# Changing a nanobody against a Hyphomicrobiales toxin

The target is a toxin from Hyphomicrobiales, or possibly one domain of it.

Target sequence: MALRLTRQAEQDLDDIYVDSAGQFGLRQAAHYGDSLDACLNLLATHPFMARERTELTGSVRVHAHGSHLVVYEIERGDVVVLRVLHQRCDWEGMI

Starting nanobody, numbered sequentially along the chain: DVQLVESGGGLVQPGGSLRLSCAASESISGVPYVAWYRQGPGEQRELVAVILMTHSAIYADSVKGRFTISRDNAKNMVYLLMSNLRPEDTAVYYCNRNPDGPWGQGTQVTVSS

Predicted starting complex, target first:
């Protein structure tokens, strides 16, 4: 079972790192980045741990990690990360 | 977990150039970042450069404009191109994904006449 990221999800992760480094320094940004990476790998091994959100556009699943939400789908057994968005933004309008 | 192995160090004269390589054991296309660190004699390890997933880079002020970090996901490689080297760049250089370790053997860069 593979983990894949959309181009937008890759940009979301970069933006999170840059913002964290600017606010808290590079060491803290690296720690949070590592915890996000671990979270994505956990989803790859347990893709059904978050319920399918049929009330949202498409058949997406949403998993919280820290101050962010990982928005993903399952495609042919692969976990596809669509977005990684801040919990306190209007994230439903962005998916 | 992805293992990272440093190489490409050596002896170079001031003003010279050197390219360090960081070979990954597996695909790095999904890896959020890779960073180069260095540790000079009697000094603490310091961050040198970070390459992000979309190929954006962050540099320490001491190397900005002289060093270029890049990644080649197809070859599972991260590079540090060092130009206009100075004696104070002498250090063991490490690439890593985890600032808490574990750390590899590193690769020695010595800038001397």
């Amino acid at each position: 079972m593979a983990l894949r990221l959309t181009r937008q999800a890759e940009q979301d992760l970069d933006d999170i790192y840059v913002d964290s480094a600017g606010q808290f320094g590079l060491r803290q940004a690296a720690h949070y980045g590592d915890s996000l990476d671990a979270c994505l790998n956990l989803l790859a091994t347990h893709p059904f741990m978050a319920r399918e959100r049929t009330e949202l556009t498409g058949s997406v699943r949403v998993h919280a990690h820290g101050s962010h939400l990982v928005v993903y789908e399952i495609e042919r057994g692969d976990v596809v990360v669509l977005r990684v968005l801040h919990q306190r933004c209007d994230w439903e309008g962005m998916i | 977990d992805v293992q990272l192995v440093e190489s490409g160090g050596g002896l170079v004269q001031p003003g010279g150039s050197l390219r360090l390589s960081c070979a990954a054991s597996e695909s790095i296309s999904g890896v959020p970042y890779v960073a180069w660190y260095r540790q000079g004699p009697g000094e603490q390890r310091e961050l040198v450069a970070v390459i992000l997933m979309t190929h954006s880079a962050i540099y320490a002020d001491s190397v900005k404009g002289r060093f270029t970090i890049s990644r080649d996901n197809a070859k599972n490689m991260v590079y540090l191109l060092m130009s206009n080297l100075r004696p104070e760049d002498t250090a063991v250089y490490y690439c890593n994904r985890n600032p808490d370790g574990p750390w590899g053997q590193g690769t020695q860069v010595t800038v001397s006449s």

Every structure and binding outcome here is computed rather than measured.

## 1. V50L

True or false: V50L weakens the nanobody's predicted binding.

Result: True, and the starting design remains the baseline. The binder's Val50, in CDR2, rests against target Tyr17, while the mutant cannot be placed reliably on the toxin. Leucine is also hydrophobic, so its extra length or different branching may be the problem.

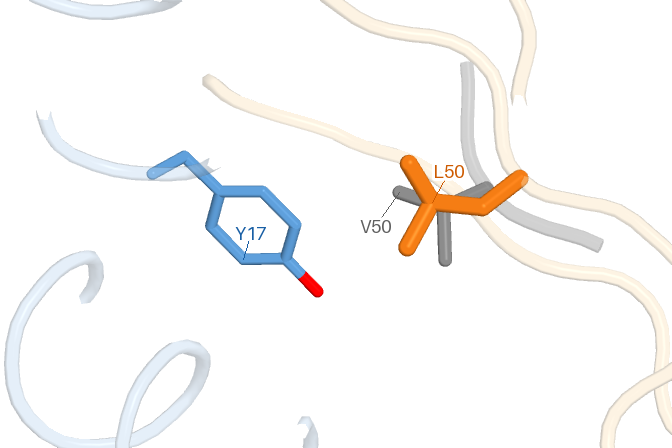
V50L beside target Tyr17, with the old side chain gray, the new one orange and target residues blue. Throughout, dashed lines are the polar contacts of just the one model drawn; the description keeps to bonds found in a majority of the models.

## 2. M53N

Would M53N be a gain or a loss for binding?

Result: A predicted loss. Met53 in CDR2 lies against target Leu5 and Glu10, and its backbone hydrogen-bonds to target Asp14. The mutant has no dependable pose, but short, polar asparagine probably cannot replace methionine's nonpolar packing.

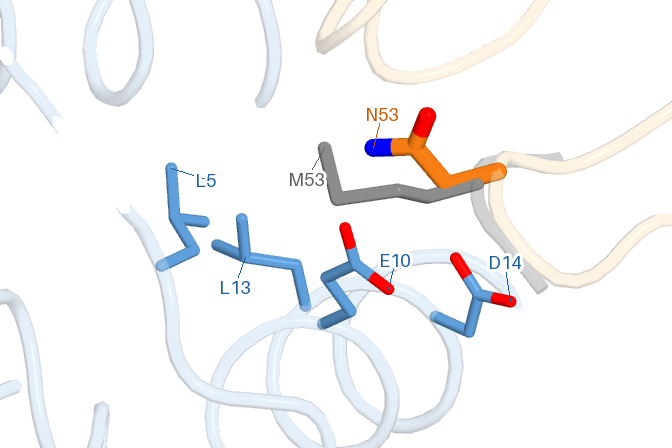
M53N with target Leu5, Glu10, Leu13 and Asp14.

## 3. G30S and L52R

Would dropping the G30S, L52R mutant mean missing a better binder?

Result: No, predicted binding falls sharply. The binder's Gly30 only grazes target Asp37, whereas Leu52 sits against target Asp14 and Tyr17. No convincing pose emerges. A long, charged arginine in that packed site is the likelier cause, though the changes are not tested separately.

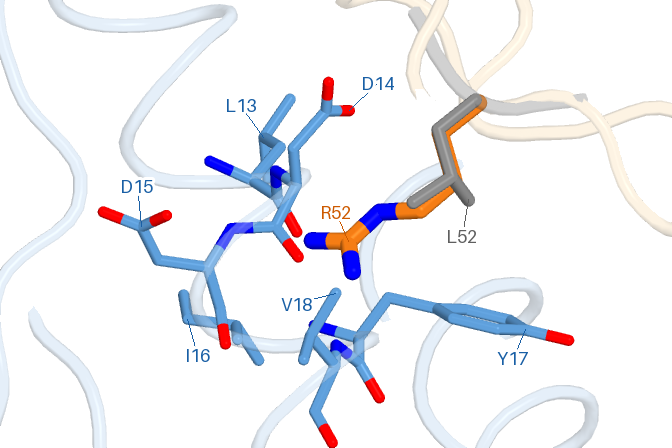
L52R overlaid on the baseline pose, near target Asp14, Tyr17 and Val18.

## 4. Y33I, L52R and P99S

True or false: Y33I, L52R and P99S together make a weaker binder.

Result: True, much weaker in the prediction, with no reliable pose. Besides replacing Leu52, this mutant removes Tyr33, which touches target Tyr17 and hydrogen-bonds to Asp34 and the Ala30 backbone. Isoleucine's side chain cannot form such bonds. The binder also loses Pro99, which lies against target Ala30 and His31, so any of the three could contribute.

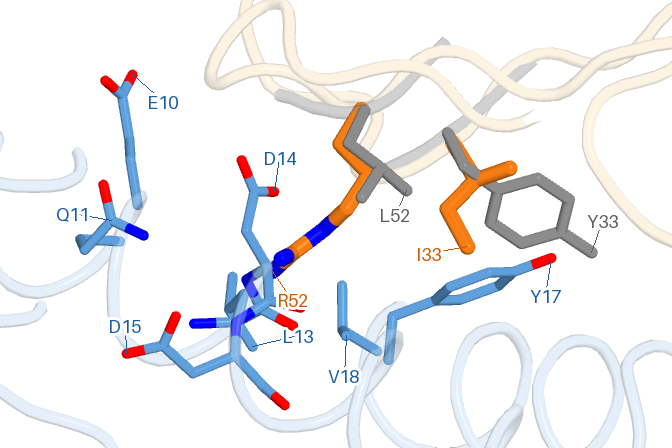
Y33I and L52R overlaid on the baseline pose, near target Leu13, Asp14 and Tyr17.

## 5. V31M and P32I

Is V31M plus P32I a gain or a loss?

Result: A predicted gain, and both CDR1 changes enter the baseline. Pro32 touches target Asp37, while Ile32 also reaches target Leu13 and Leu36, a hydrophobic patch suited to its branched side chain. Val31 has no steady contact, and Met31 merely brushes target Asp37. The new packing plausibly explains the gain, but the credit belongs to the pair.

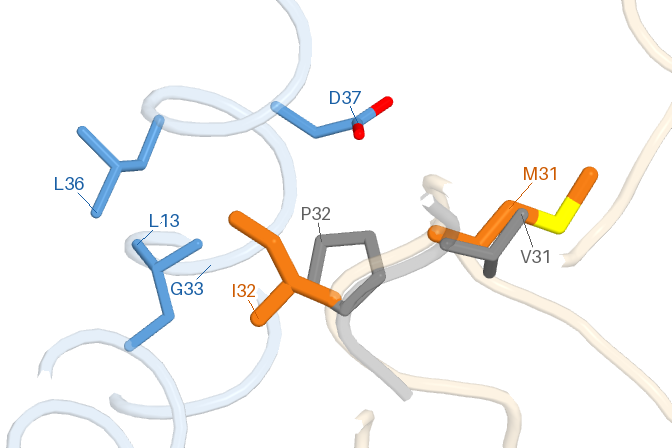
P32I and V31M with target Leu13, Gly33, Leu36 and Asp37.

## 6. M31L, Y33L and L52V

If we leave out the M31L, Y33L, L52V mutant, do we miss an improvement?

Result: No, modelled binding is far weaker, and the pose is uncertain. The binder's Met31 has little contact to lose. However, Leu33 cannot keep tyrosine's hydrogen bond to the target's Ala30 backbone, and Val52 may be too short to match leucine's fit against target Asp14 and Tyr17.

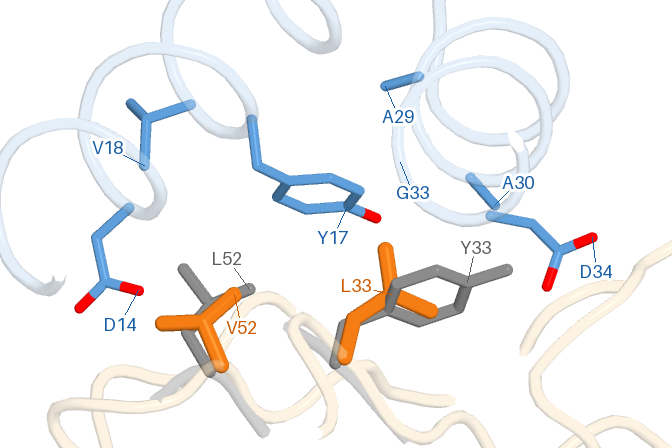
Y33L and L52V with target Asp14, Tyr17, Ala30 and Gly33.

## 7. Y33K, M53I and S56P

True or false: combining Y33K, M53I and S56P weakens binding.

Result: False, predicted binding strengthens, and all three join the baseline. Lys33 gives up tyrosine's contacts with target Ala30 and Gly33, but still touches Tyr17 and pairs its positive charge with Asp34. Ile53 loses target Leu5 while keeping the backbone bond to Asp14, and Pro56 presses against that aspartate where serine only grazed it. Together they apparently outweigh losses elsewhere, including the salt bridge from binder Arg97 to target Asp37.

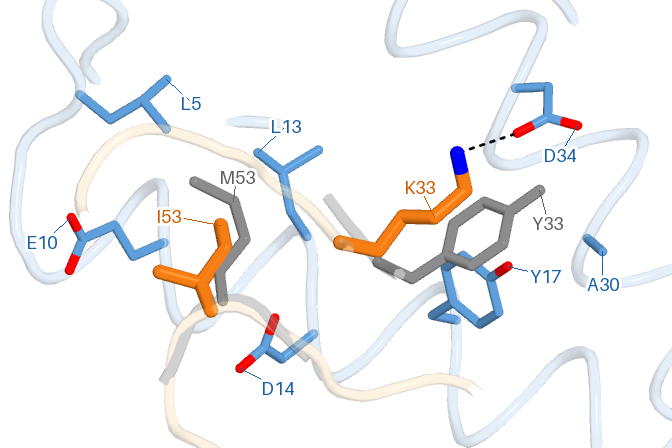
M53I and Y33K with target Glu10, Asp14, Tyr17 and Asp34.

## 8. I53F, Y59W and R97L

Would I53F, Y59W and R97L help or hurt?

Result: They hurt predicted binding. Phe53 adds packing against target Leu5 and Asp14, while binder positions 59 and 97 make at most light contact before and after. But the pose shifts, and the binder's Leu52, Thr54 and Pro56 lose their packing against target Asp14. The larger ring may gain contact at its neighbors' expense.

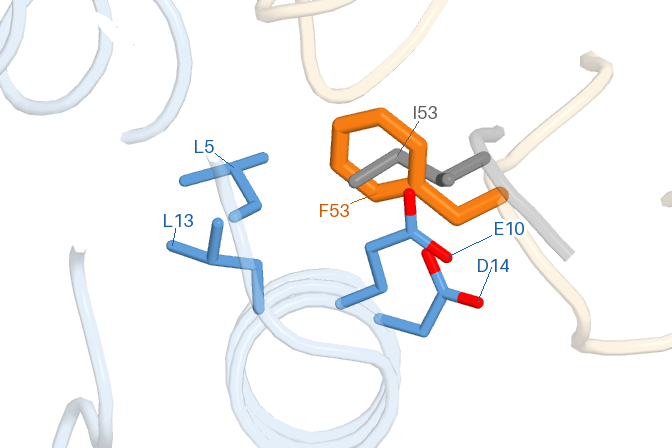
I53F with target Leu5, Glu10, Leu13 and Asp14.

## 9. L52W

Would skipping L52W mean overlooking a better binder?

Result: No, computed binding drops steeply. This change isolates position 52, where leucine fits against target Asp14 and Tyr17. With tryptophan there is no trustworthy pose, suggesting that a hydrophobic side chain here also needs a suitable size and shape.

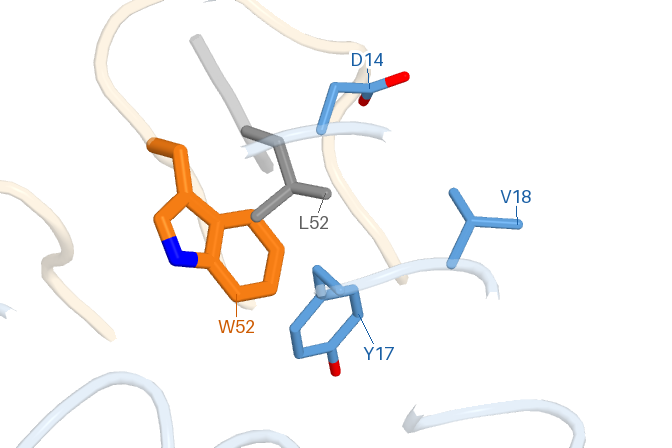
L52W with target Asp14, Tyr17 and Val18.

## 10. L52I, I58A and Y59L

True or false: L52I, I58A and Y59L loosen the nanobody's hold.

Result: True, by a large predicted margin. The pose moves, and binder residue 52 leaves target Asp14 and Tyr17 for Tyr32 and Gly33. Ile58 covers target Tyr17, Val18, Ala21 and Leu26, but little Ala58 reaches only Leu26, which binder residue 59 skims either way. Lost hydrophobic packing around target Tyr17 is a likely explanation.

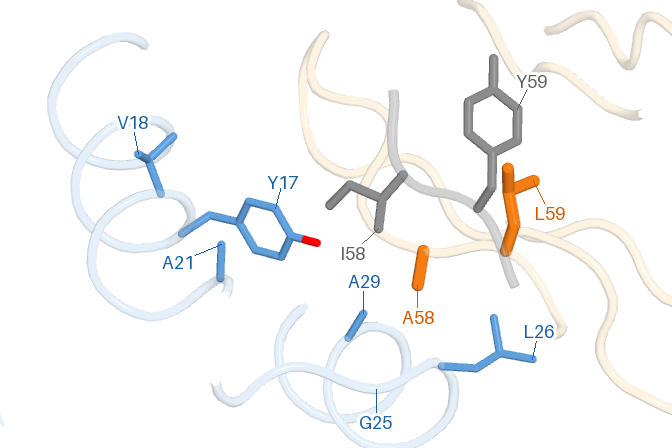
I58A and Y59L with target Tyr17, Val18, Ala21 and Leu26.

## 11. V50P, I53E and P99R

Do V50P, I53E and P99R add up to a gain or a loss?

Result: A large predicted loss, without a credible pose. In the baseline, Val50 meets target Tyr17, Ile53 meets target Glu10 and Leu13, and Pro99 meets target Asp34. Glu53 could be repelled by the target's acidic Glu10 and Asp14, and Pro50 could distort the binder's backbone.

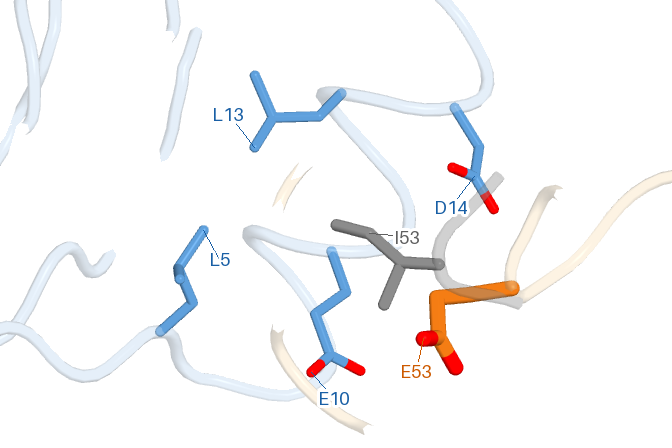
I53E with target Leu5, Glu10, Leu13 and Asp14.

## 12. I32H, V50L and I53R

Would cutting the I32H, V50L, I53R mutant from the panel cost us a better binder?

Result: No, it is predicted to bind far more weakly. Arg53 gains a salt bridge to target Glu10, but both it and His32 lose the isoleucines' contact with target Leu13. Leu50 still touches target Tyr17, though it was unfavorable alone. The new charge pair seemingly cannot make up for poorer packing.

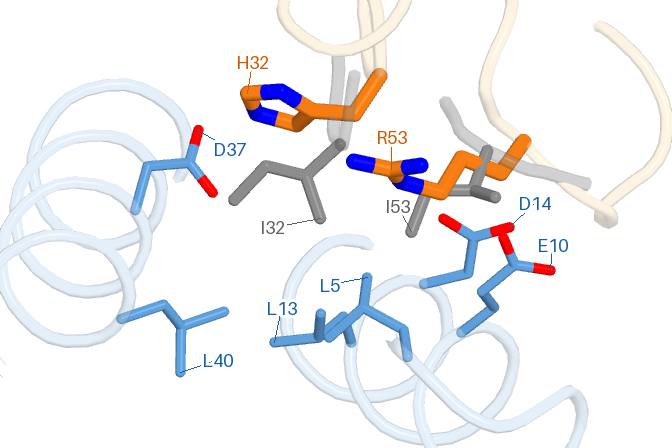
I53R and I32H with target Glu10, Leu13, Asp14 and Asp37.

## 13. T54L

True or false: T54L makes a weaker binder.

Result: False, modelled binding improves, and Leu54 enters the baseline. Threonine's side-chain hydrogen bond to target Asp14 disappears, but the backbone bond survives. Leucine also extends along target Arg7, Glu10 and Gln11. These polar residues have carbon-rich stems, and reaching them may be worth more than the lost bond.

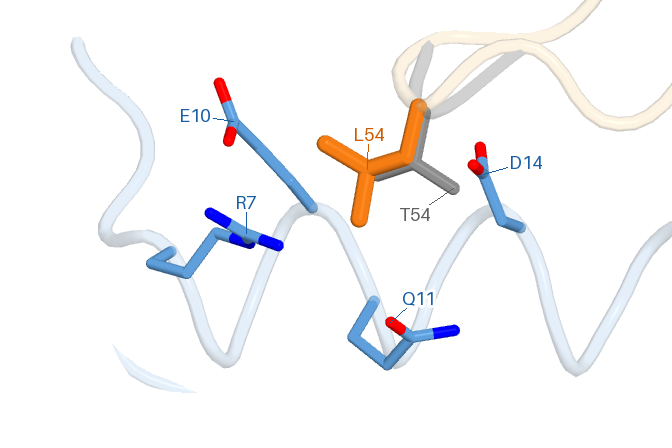
T54L with target Arg7, Glu10, Gln11 and Asp14.

## 14. L54N and H55N

Is L54N with H55N a gain or a loss?

Result: Neither. Predicted binding hardly moves, so the baseline keeps Leu54 and His55. Asn54 trades leucine's packing for a hydrogen bond to target Gln11 and retains the backbone bond to Asp14. Binder residue 55 stays peripheral, while Pro56 picks up target Val18. These exchanges may roughly cancel.

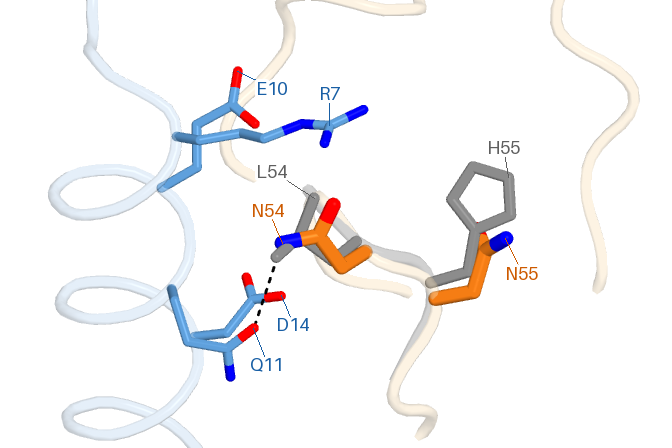
L54N and H55N with target Arg7, Glu10, Gln11 and Asp14.

## 15. K33V, L52Y and I53Y

Would passing over the K33V, L52Y, I53Y mutant mean missing an improvement?

Result: No, expected binding is much weaker. Val33 cannot form lysine's salt bridge to target Asp34. Tyr52 swaps target Asp14 for Val18, and Tyr53 reaches target Leu5, but the pose shifts and the binder's Leu47 and Val50 lose target Leu26 and Tyr17, respectively. Both the lost charge and the added bulk may matter.

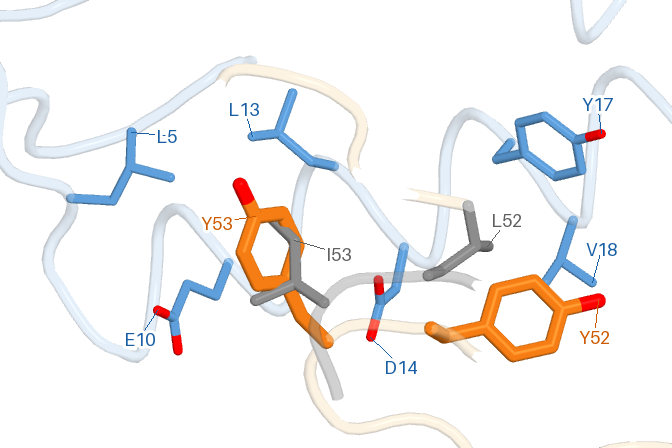
I53Y and L52Y with target Leu5, Asp14, Tyr17 and Val18.

## 16. P56N, P99A and D100N

True or false: P56N, P99A and D100N together weaken binding.

Result: False, predicted binding strengthens, and all three are kept. Proline packing gives way to hydrogen bonds, from Asn56 to target Asp14 and from the Ala99 backbone to target Asp34. Unlike proline, alanine has a backbone NH to donate. Asp100 has no steady contact, while neutral Asn100 brushes target Asp34, which the binder's Asn98 now engages too. More donors and less negative charge plausibly suit this acidic surface.

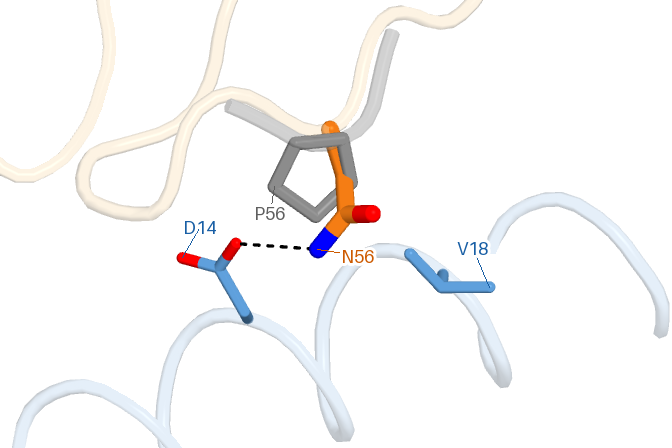
P56N with target Asp14 and Val18.

## What this target wants

The best design carries V31M, P32I, Y33K, M53I, T54L, S56N, P99A and D100N, and is predicted to bind far better than the start, with a confidently modelled interface.

Final sequence: DVQLVESGGGLVQPGGSLRLSCAASESISGMIKVAWYRQGPGEQRELVAVILILHNAIYADSVKGRFTISRDNAKNMVYLLMSNLRPEDTAVYYCNRNANGPWGQGTQVTVSS

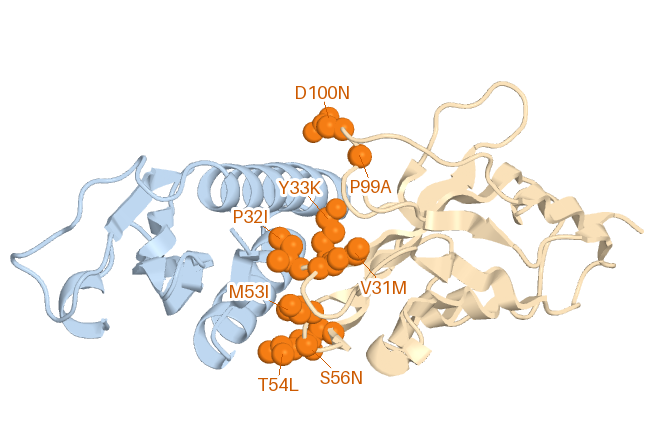
The final complex, with the target pale blue, the binder pale orange and side chains that differ from the start as orange spheres.

The predictions favor medium-sized aliphatic side chains against the toxin's helices. The binder's Val50, Leu52 and Ile58 surround target Tyr17, Leu47 meets target Leu26, Ile32 reaches target Leu13 and Leu36, and Ile53 lies along target Glu10.

They also favor partners for the target's aspartates. Asp14 takes hydrogen bonds from binder Asn56 and the backbone at 53 and 54, where Leu54 beats threonine and asparagine appears tolerated. Target Asp34 and Asp37 pair with the binder's positive Lys33 and Arg97, supported by hydrogen bonds from Asn98 and Ala99.

The predictions argue against replacing binder Val50 or Leu52, shrinking Ile58, or putting polar, charged or aromatic residues at 53. Of these, only V50L, L52W and M53N are tested alone, so the other warnings are less certain.